Client: The target is the high frequency lysogenization protein HflD homolog from Pseudomonadota: MSERSNFEEQVIALAGVAQAARMVDQVAKTGTFPSAFFEASLRSLFAFDVPTVEAVFGNIQGVKLGLRCVKDMLTDASNEDNIAMGVYIRGLFKLESQFRKRSDLQDIVATRLGHVNFKAQHFSDDAVELAASISSIYQDTISHLPYRIKVKGSVQHLQETKNADLVRTLLLAGLRSAHLWQQLGGRQRHFILRNRQLVSVAESLSQELSPIEGNDSLQ

The starting minibinder is: DDDDDIDVEGMDDEERMKRQKKIVKKAIKKGDKNMLFKVKQFANSHDDDEDEELAKHAKKLIKELI

Backbone model:
Amino acid sequence: MSERSNFEEQVIALAGVAQAARMVDQVAKTGTFPSAFFEASLRSLFAFDVPTVEAVFGNIQGVKLGLRCVKDMLTDASNEDNIAMGVYIRGLFKLESQFRKRSDLQDIVATRLGHVNFKAQHFSDDAVELAASISSIYQDTISHLPYRIKVKGSVQHLQETKNADLVRTLLLAGLRSAHLWQQLGGRQRHFILRNRQLVSVAESLSQELSPIEGNDSLQ
Amino acid sequence: DDDDDIDVEGMDDEERMKRQKKIVKKAIKKGDKNMLFKVKQFANSHDDDEDEELAKHAKKLIKELI
Repeated sequence: MSERSNFEEQVIALAGVAQAARMVDQVAKTGTFPSAFFEASLRSLFAFDVPTVEAVFGNIQGVKLGLRCVKDMLTDASNEDNIAMGVYIRGLFKLESQFRKRSDLQDIVATRLGHVNFKAQHFSDDAVELAASISSIYQDTISHLPYRIKVKGSVQHLQETKNADLVRTLLLAGLRSAHLWQQLGGRQRHFILRNRQLVSVAESLSQELSPIEGNDSLQ
Repeated sequence: DDDDDIDVEGMDDEERMKRQKKIVKKAIKKGDKNMLFKVKQFANSHDDDEDEELAKHAKKLIKELI
């Protein structure tokens, strides 16, 4: 197992934020999402006691979309899709700053996620059913914070309860990743003051092979 | 560029503002629209506790240098 520097861990957590933000934009505009990355982001909500930051997402492959998004938003910042993602990322940072001050809400979210996790382990609920439960948590807690993220996209897709549940699930996963990023020492000033280091690490991590991909053992 | 491993977290606000100004001036000189756009976005960020003065400084730089 490789040891990560603190800065690499910050970038992995940041990738979790960017991945969630990218998928929020995709669901809002198209009603679709990449299944493997959605699953990694959803499952990150249940990772309370894991030994490494990347284990929050299963492994480094679980955030490869996010790592690419981090690199792209920093190197192609005026791109329309990267601007849209960036709005959600900054919104998640603002929500996190408010959420961080509300230990009562933190406790409620943690407790209710524990109940959903227990259900998921024993009843084999699919991602859509889990998203509905997680969406309820978001509506009962995060939606009462003073700041609200405004999701823009197709009215047709956003009016569907399924898609609203997916969006809220991704927003909660992104918020959890933003909180982790903050705890690791991540700061918005780094996007300006440590820009080159962020790009370099995001690219390096995105090029890592999974144990399965790097070992073609069909035996 | 000699700035690859700067300890931003060891800096006080004045030092960070100086670094930020250097970055903006370099971006103007090189025509680095991507960096200037990111500075503008940072200047307009919604929060936060630790970066309020630095974001205000970025806003000032946009008005004076860009």

Consultant: All structures and effects on binding here are computed rather than measured, reflecting how a structure prediction model judges the interface.

Client: What does I6E/R16K/H46D do to the binder?

Consultant: It is predicted to weaken binding. In helix 1, Lys16 keeps arginine's contacts with target Arg189 and Leu193, but loop residue 46 gives up its packing against target Lys94 and Tyr147, and Glu6 finds no lasting partner. Two salt bridges also disappear elsewhere. The starting design stays the baseline.

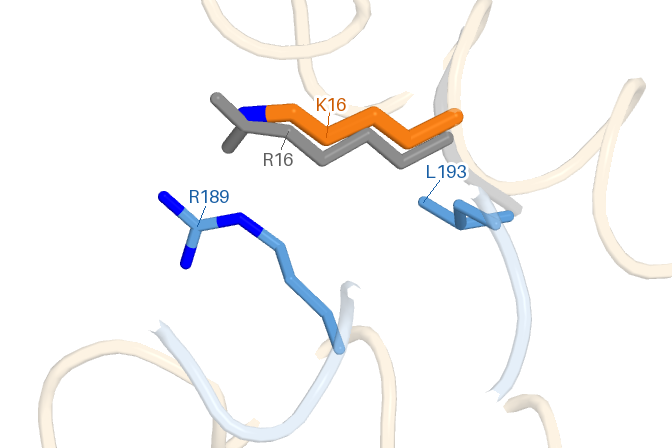
R16K beside target Arg189 and Leu193, with the old side chain gray, the new one orange and target residues blue. Only one of the repeated predictions is pictured each time, with dashes for its possible hydrogen bonds; a bond that most other predictions lack is treated as absent in the text.

Client: And D4E/E9Y/M35F/S45Y?

Consultant: The modelled interaction gets much weaker. Tyrosine cannot reproduce the salt bridge from the binder's loop residue Glu9 to target Arg189. That may contribute, but the variant's placement is too uncertain to read new contacts.

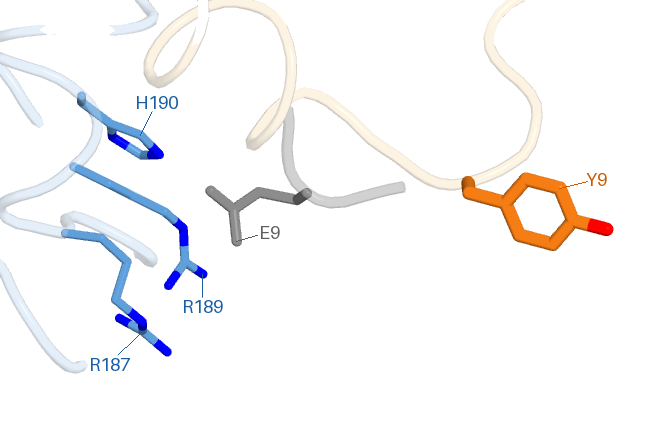
E9Y laid onto the baseline pose, near target Arg187, Arg189 and His190.

Client: How about E9Q/F37K/Q41E/D51E?

Consultant: This is predicted to impair binding severely, leaving no reliable docking. Gln9 lacks the charge that pairs with target Arg189, while Lys37 puts a charge where phenylalanine in helix 2 rests on target Ala77, Ser78 and Ile83. Either could be costly.

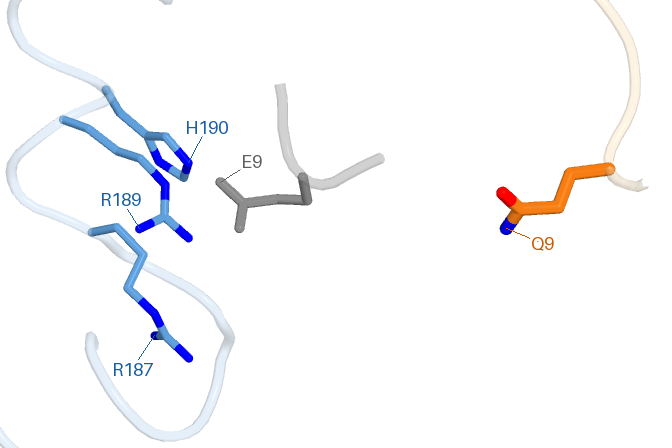
E9Q overlaid on the baseline pose, with target Arg187, Arg189 and His190.

Client: What happens with D4L/Q41W/H46I?

Consultant: Binding is predicted to diminish sharply. Leucine removes the acid linking the binder's opening loop to target Arg196, and tryptophan may be too bulky where binder Gln41 meets target Arg90. Without a trustworthy pose, these remain guesses.

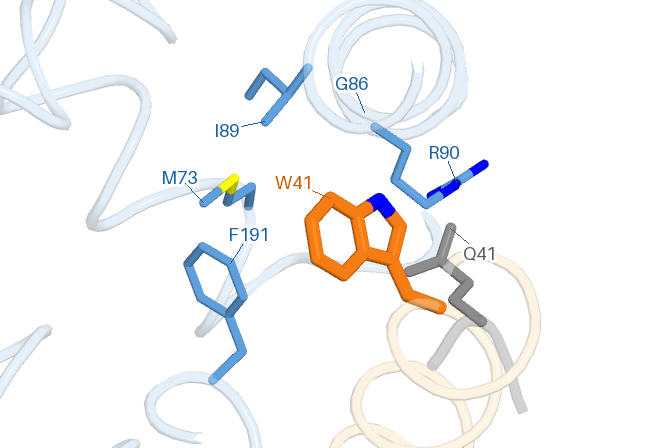
Q41W among target Met73, Gly86, Ile89, Arg90 and Phe191.

Client: And D1Y/N34W/F37Y?

Consultant: The modelled interaction becomes far weaker, and its geometry is uncertain. In the baseline, Asn34 of helix 2 hydrogen-bonds to the target backbone at Leu74 and Ala77, a fit that a large indole probably cannot copy. Tyr1 also forfeits a salt bridge to target Arg196.

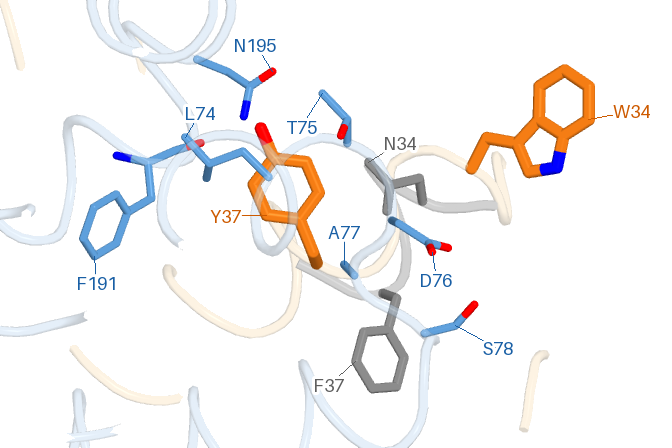
N34W/F37Y laid onto the baseline pose, by target Leu74, Thr75, Ala77 and Ser78.

Client: What about R16Y/Q41K/F42K/S45A?

Consultant: It is predicted to weaken binding greatly. Binder Phe42, in helix 2, normally lies against target Gln188, Arg189 and Ile192. No dependable pose emerges, but losing that ring and adding two lysines near target arginines plausibly costs both packing and charge complementarity.

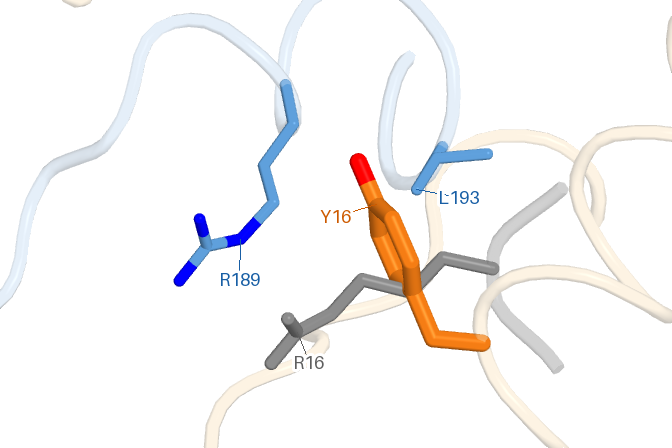
R16Y superposed on the baseline pose, with target Arg189 and Leu193.

Client: How does D5S/K38R/E50K fare?

Consultant: Binding is predicted to be strongly impaired. In helix 3, Glu50 pairs with target Arg187 and Arg189; lysine loses both bridges and brings a like charge near Arg187. That probably outweighs binder Arg38's new contacts with target Met73 and Phe191, although other contacts vanish too.

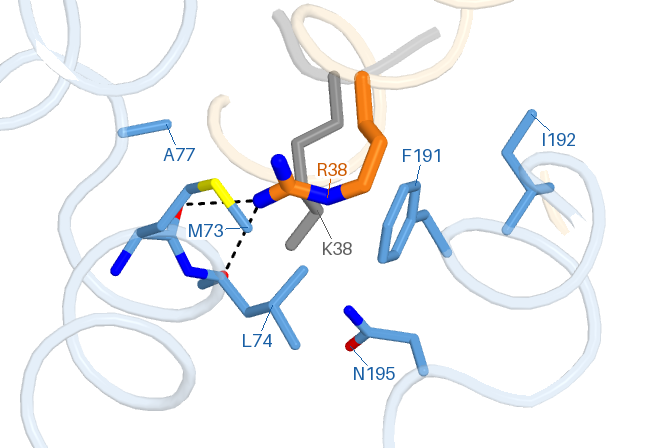
K38R with target Met73, Leu74, Ala77 and Phe191.

Client: And R19F/M35L/K38H?

Consultant: This variant is predicted to strengthen binding and becomes the baseline. Phe19 in helix 1 still touches target Leu193, and Leu35 in helix 2 still touches target Ile192 and Asn195; these side chains may suit that largely hydrophobic patch better. Binder His38 shifts a hydrogen bond from the backbone of target Leu74 to that of Met73, packing against both. No single replacement can be given the credit.

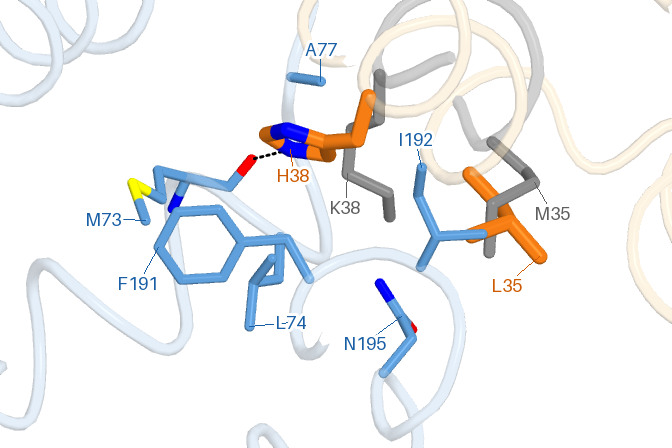
K38H/M35L near target Met73, Leu74, Ile192 and Asn195.

Client: What does E9D/Q20L/K30T/D47V do from there?

Consultant: It is predicted to boost binding, so all four replacements carry forward. Asp9 preserves the links to target Arg189 and His190. Leu20 in helix 1 reaches target Ile192 as well as Leu193, plausibly a better hydrophobic match than glutamine, though binder Ile23 leaves Ile192. Val47 loses a salt bridge to target Lys94, but its loop neighbours gain contacts: His46 with target Lys94 and Gln188, Asp48 with target Arg100. Binder Thr30 has no steady partner.

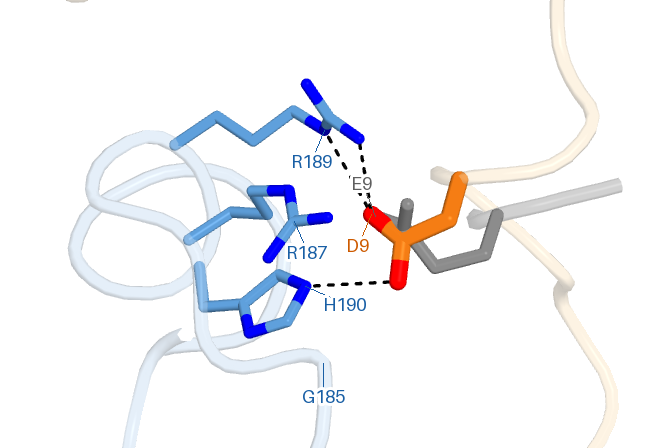
E9D beside target Arg187, Arg189 and His190.

Client: How about F19W/L20F/F37Y/D48Q?

Consultant: The modelled interaction gets weaker. The larger rings add no partners: Trp19 only grazes target Leu193, Phe20 matches leucine's contacts, and Tyr37 loses target Ile83. Binder Gln48 trades the salt bridge with target Arg100 for a hydrogen bond to Gln182 and packing against Arg187.

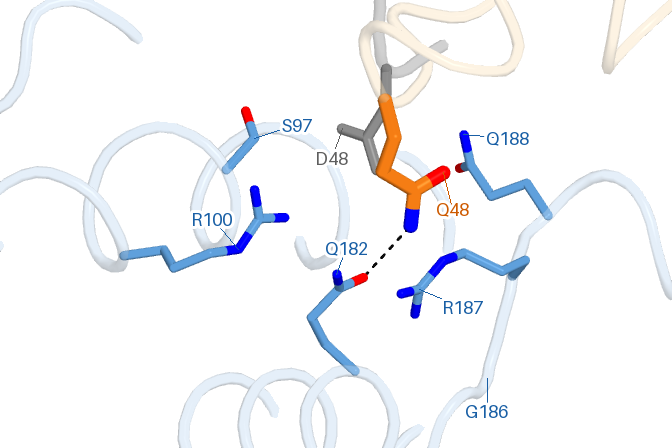
D48Q with target Arg100, Gln182 and Arg187.

Client: And L35M/H38R/F42G/V47I?

Consultant: That is predicted to diminish binding greatly, with no credible placement. Glycine removes the binder's ring from target Gln188, Arg189 and Ile192, and its flexibility may destabilize helix 2. The other replacements could contribute too.

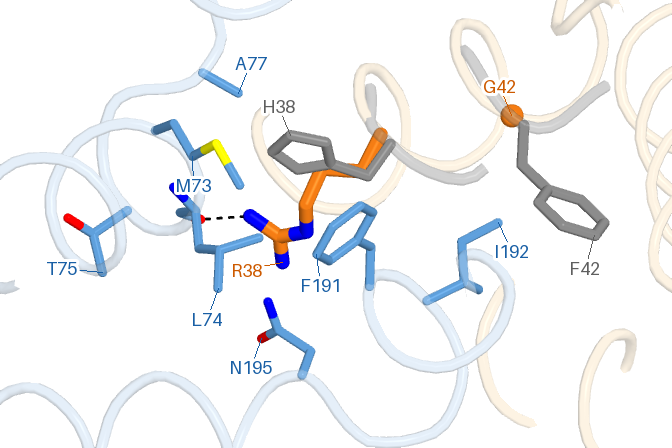
H38R/F42G near target Met73, Leu74, Phe191 and Ile192.

Client: What comes of D3L/Q41E/S45N/D49E?

Consultant: Predicted binding is essentially unchanged, so the baseline stays. Binder Glu41 forms a salt bridge with target Arg90 in place of glutamine's hydrogen bond and packing, while Asn45 rests against that arginine without serine's hydrogen bond. Leu3 loses a backbone hydrogen bond to target Gln197. The gains and losses may cancel.

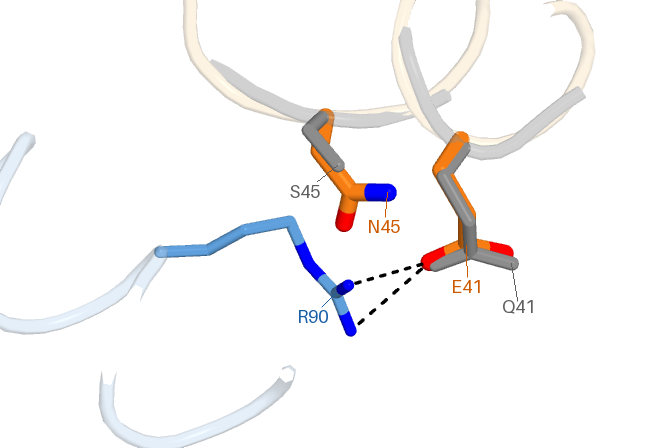
Q41E/S45N beside target Arg90.

Client: And R16Y/Q41A/S45E/L54I?

Consultant: The modelled interaction weakens drastically. Ala41 cannot keep glutamine's hydrogen bond to target Arg90, and Tyr16 puts a rigid ring where a flexible arginine lies along target Arg189 and Leu193. The complex is too poorly defined to confirm either cause.

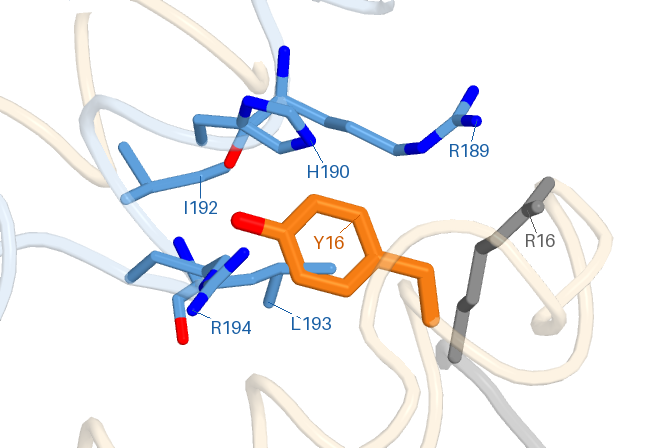
R16Y laid onto the baseline pose, near target Arg189, His190 and Leu193.

Client: What about D9Y/N34S/S45Q/E50D?

Consultant: It is predicted to impair binding heavily, and the binder has no settled position. Tyr9 removes an acid facing target Arg189. The shorter Ser34 may struggle to reach the target backbone at Thr75 and Ala77, as may Asp50 to reach target Arg187 and Arg189.

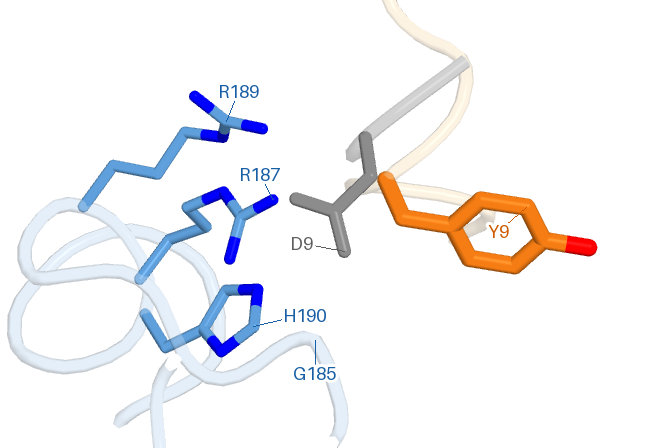
D9Y overlaid on the baseline pose, with target Arg187, Arg189 and His190.

Client: How does M11L/R16M/Q41M do?

Consultant: Binding is predicted to weaken substantially. Met16 keeps its packing while removing a like charge near target Arg189, and loop residue Leu11 gains a backbone hydrogen bond to that arginine. However, Met41 loses the hydrogen bond to target Arg90, and binder Ile23 leaves target Leu193. These mixed changes do not explain so large a drop.

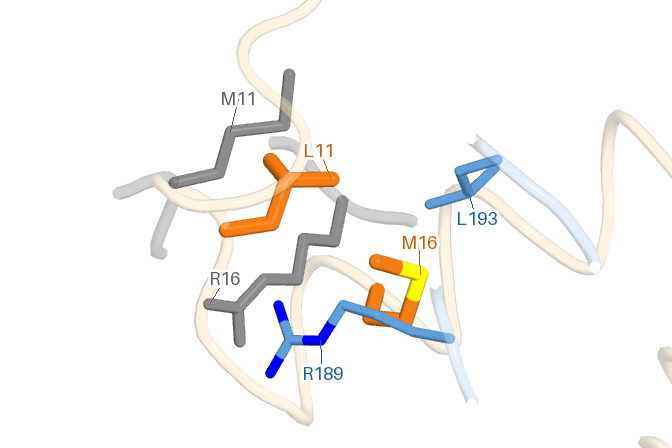
R16M/M11L beside target Arg189 and Leu193.

Client: And D3W/D9W/E50D?

Consultant: The modelled interaction is much weaker. The opening loop loses two acids, including a partner of target Arg189, while the acid at binder position 50 shortens. Poorer charge pairing is a reasonable inference, though the new contacts cannot be established.

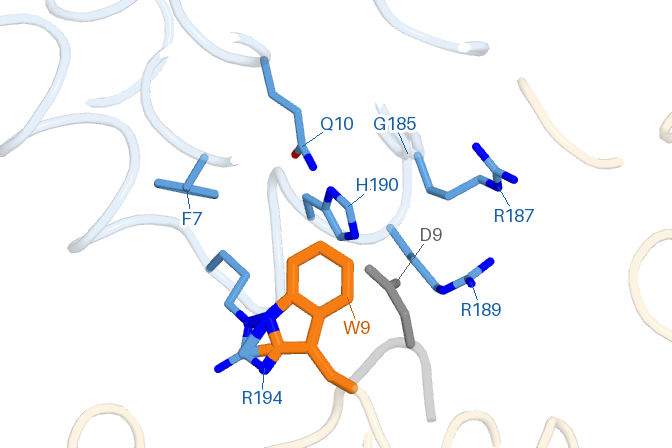
D9W among target Arg187, Arg189, His190 and Arg194.

Client: What about D1E/D9W/F37I/V47H?

Consultant: This is predicted to diminish binding sharply. Trp9 still leans on target His190, but loses the hydrogen bond to it and the salt bridge to Arg189. Ile37 exchanges target Ile83 for Ser78, and His47's packing against target Gln188 apparently cannot compensate.

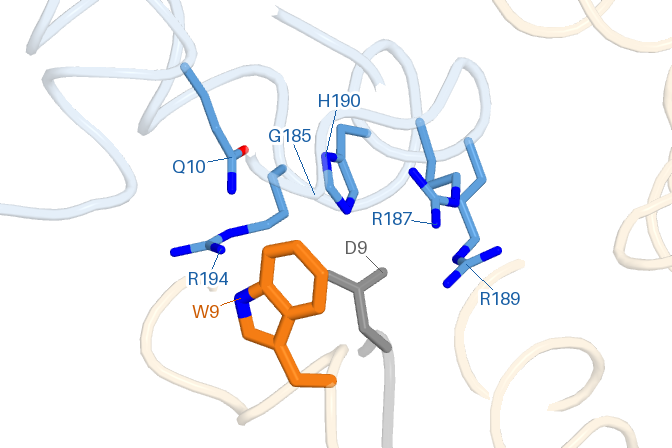
D9W with target Gln10, Arg187, Arg189 and His190.

Client: And D3H/F42V/D48W?

Consultant: It is predicted to impair binding greatly. The smaller Val42 retains only target Ile192. Trp48 picks up target Gln188 and Arg189 but sacrifices the salt bridge to Arg100. Binder Leu20 and Gln41 also lose target Ile192 and Arg90, respectively, suggesting a wider rearrangement.

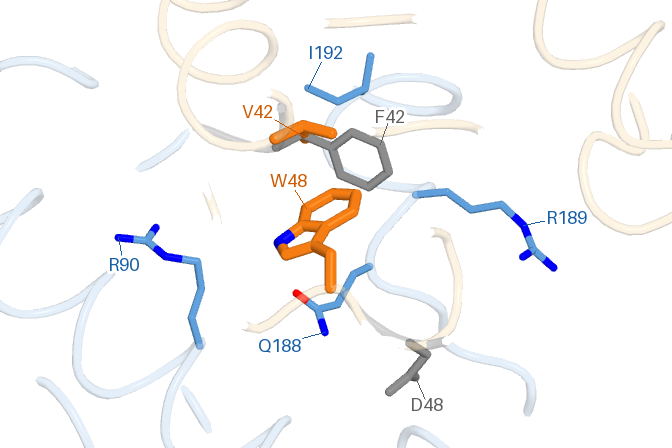
D48W/F42V with the old binder laid onto the new pose, near target Arg90, Gln188, Arg189 and Ile192.

Client: Which design is best overall?

Consultant: The one combining R19F/M35L/K38H with E9D/Q20L/K30T/D47V. It is predicted to improve binding over the start, with a confidently modelled interface: DDDDDIDVDGMDDEERMKFLKKIVKKAIKTGDKNLLFHVKQFANSHVDDEDEELAKHAKKLIKELI

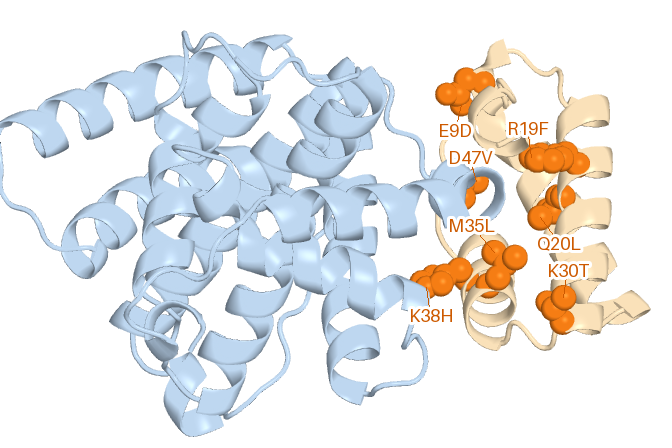
The final complex, with the target pale blue, the binder pale orange and side chains differing from the start as orange spheres.

Client: What does this target want from a binder?

Consultant: The predictions favor hydrophobic cover for target Ile192 and Leu193, supplied by binder Phe19, Leu20, Ile23, Leu35, Val39 and Phe42. They also favor acids facing the target's arginines: binder Asp9, Glu50 and Asp51 around Arg189, Glu50 also at Arg187, and Asp48 at Arg100. Binder Asn34 and His38 provide hydrogen bonds to the target backbone between Met73 and Ala77, Phe37 covers target Ala77 and Ile83, and polar side chains at binder positions 41 and 45 suit target Arg90.

They disfavor losing the acid at binder position 9, shortening Glu50 or reversing its charge, removing the Phe42 ring, and adding aromatic bulk indiscriminately. Every variant replacing binder Arg16, Asn34 or Phe37 also has weaker predicted binding. Because the replacements always come in groups, each of these preferences is an inference.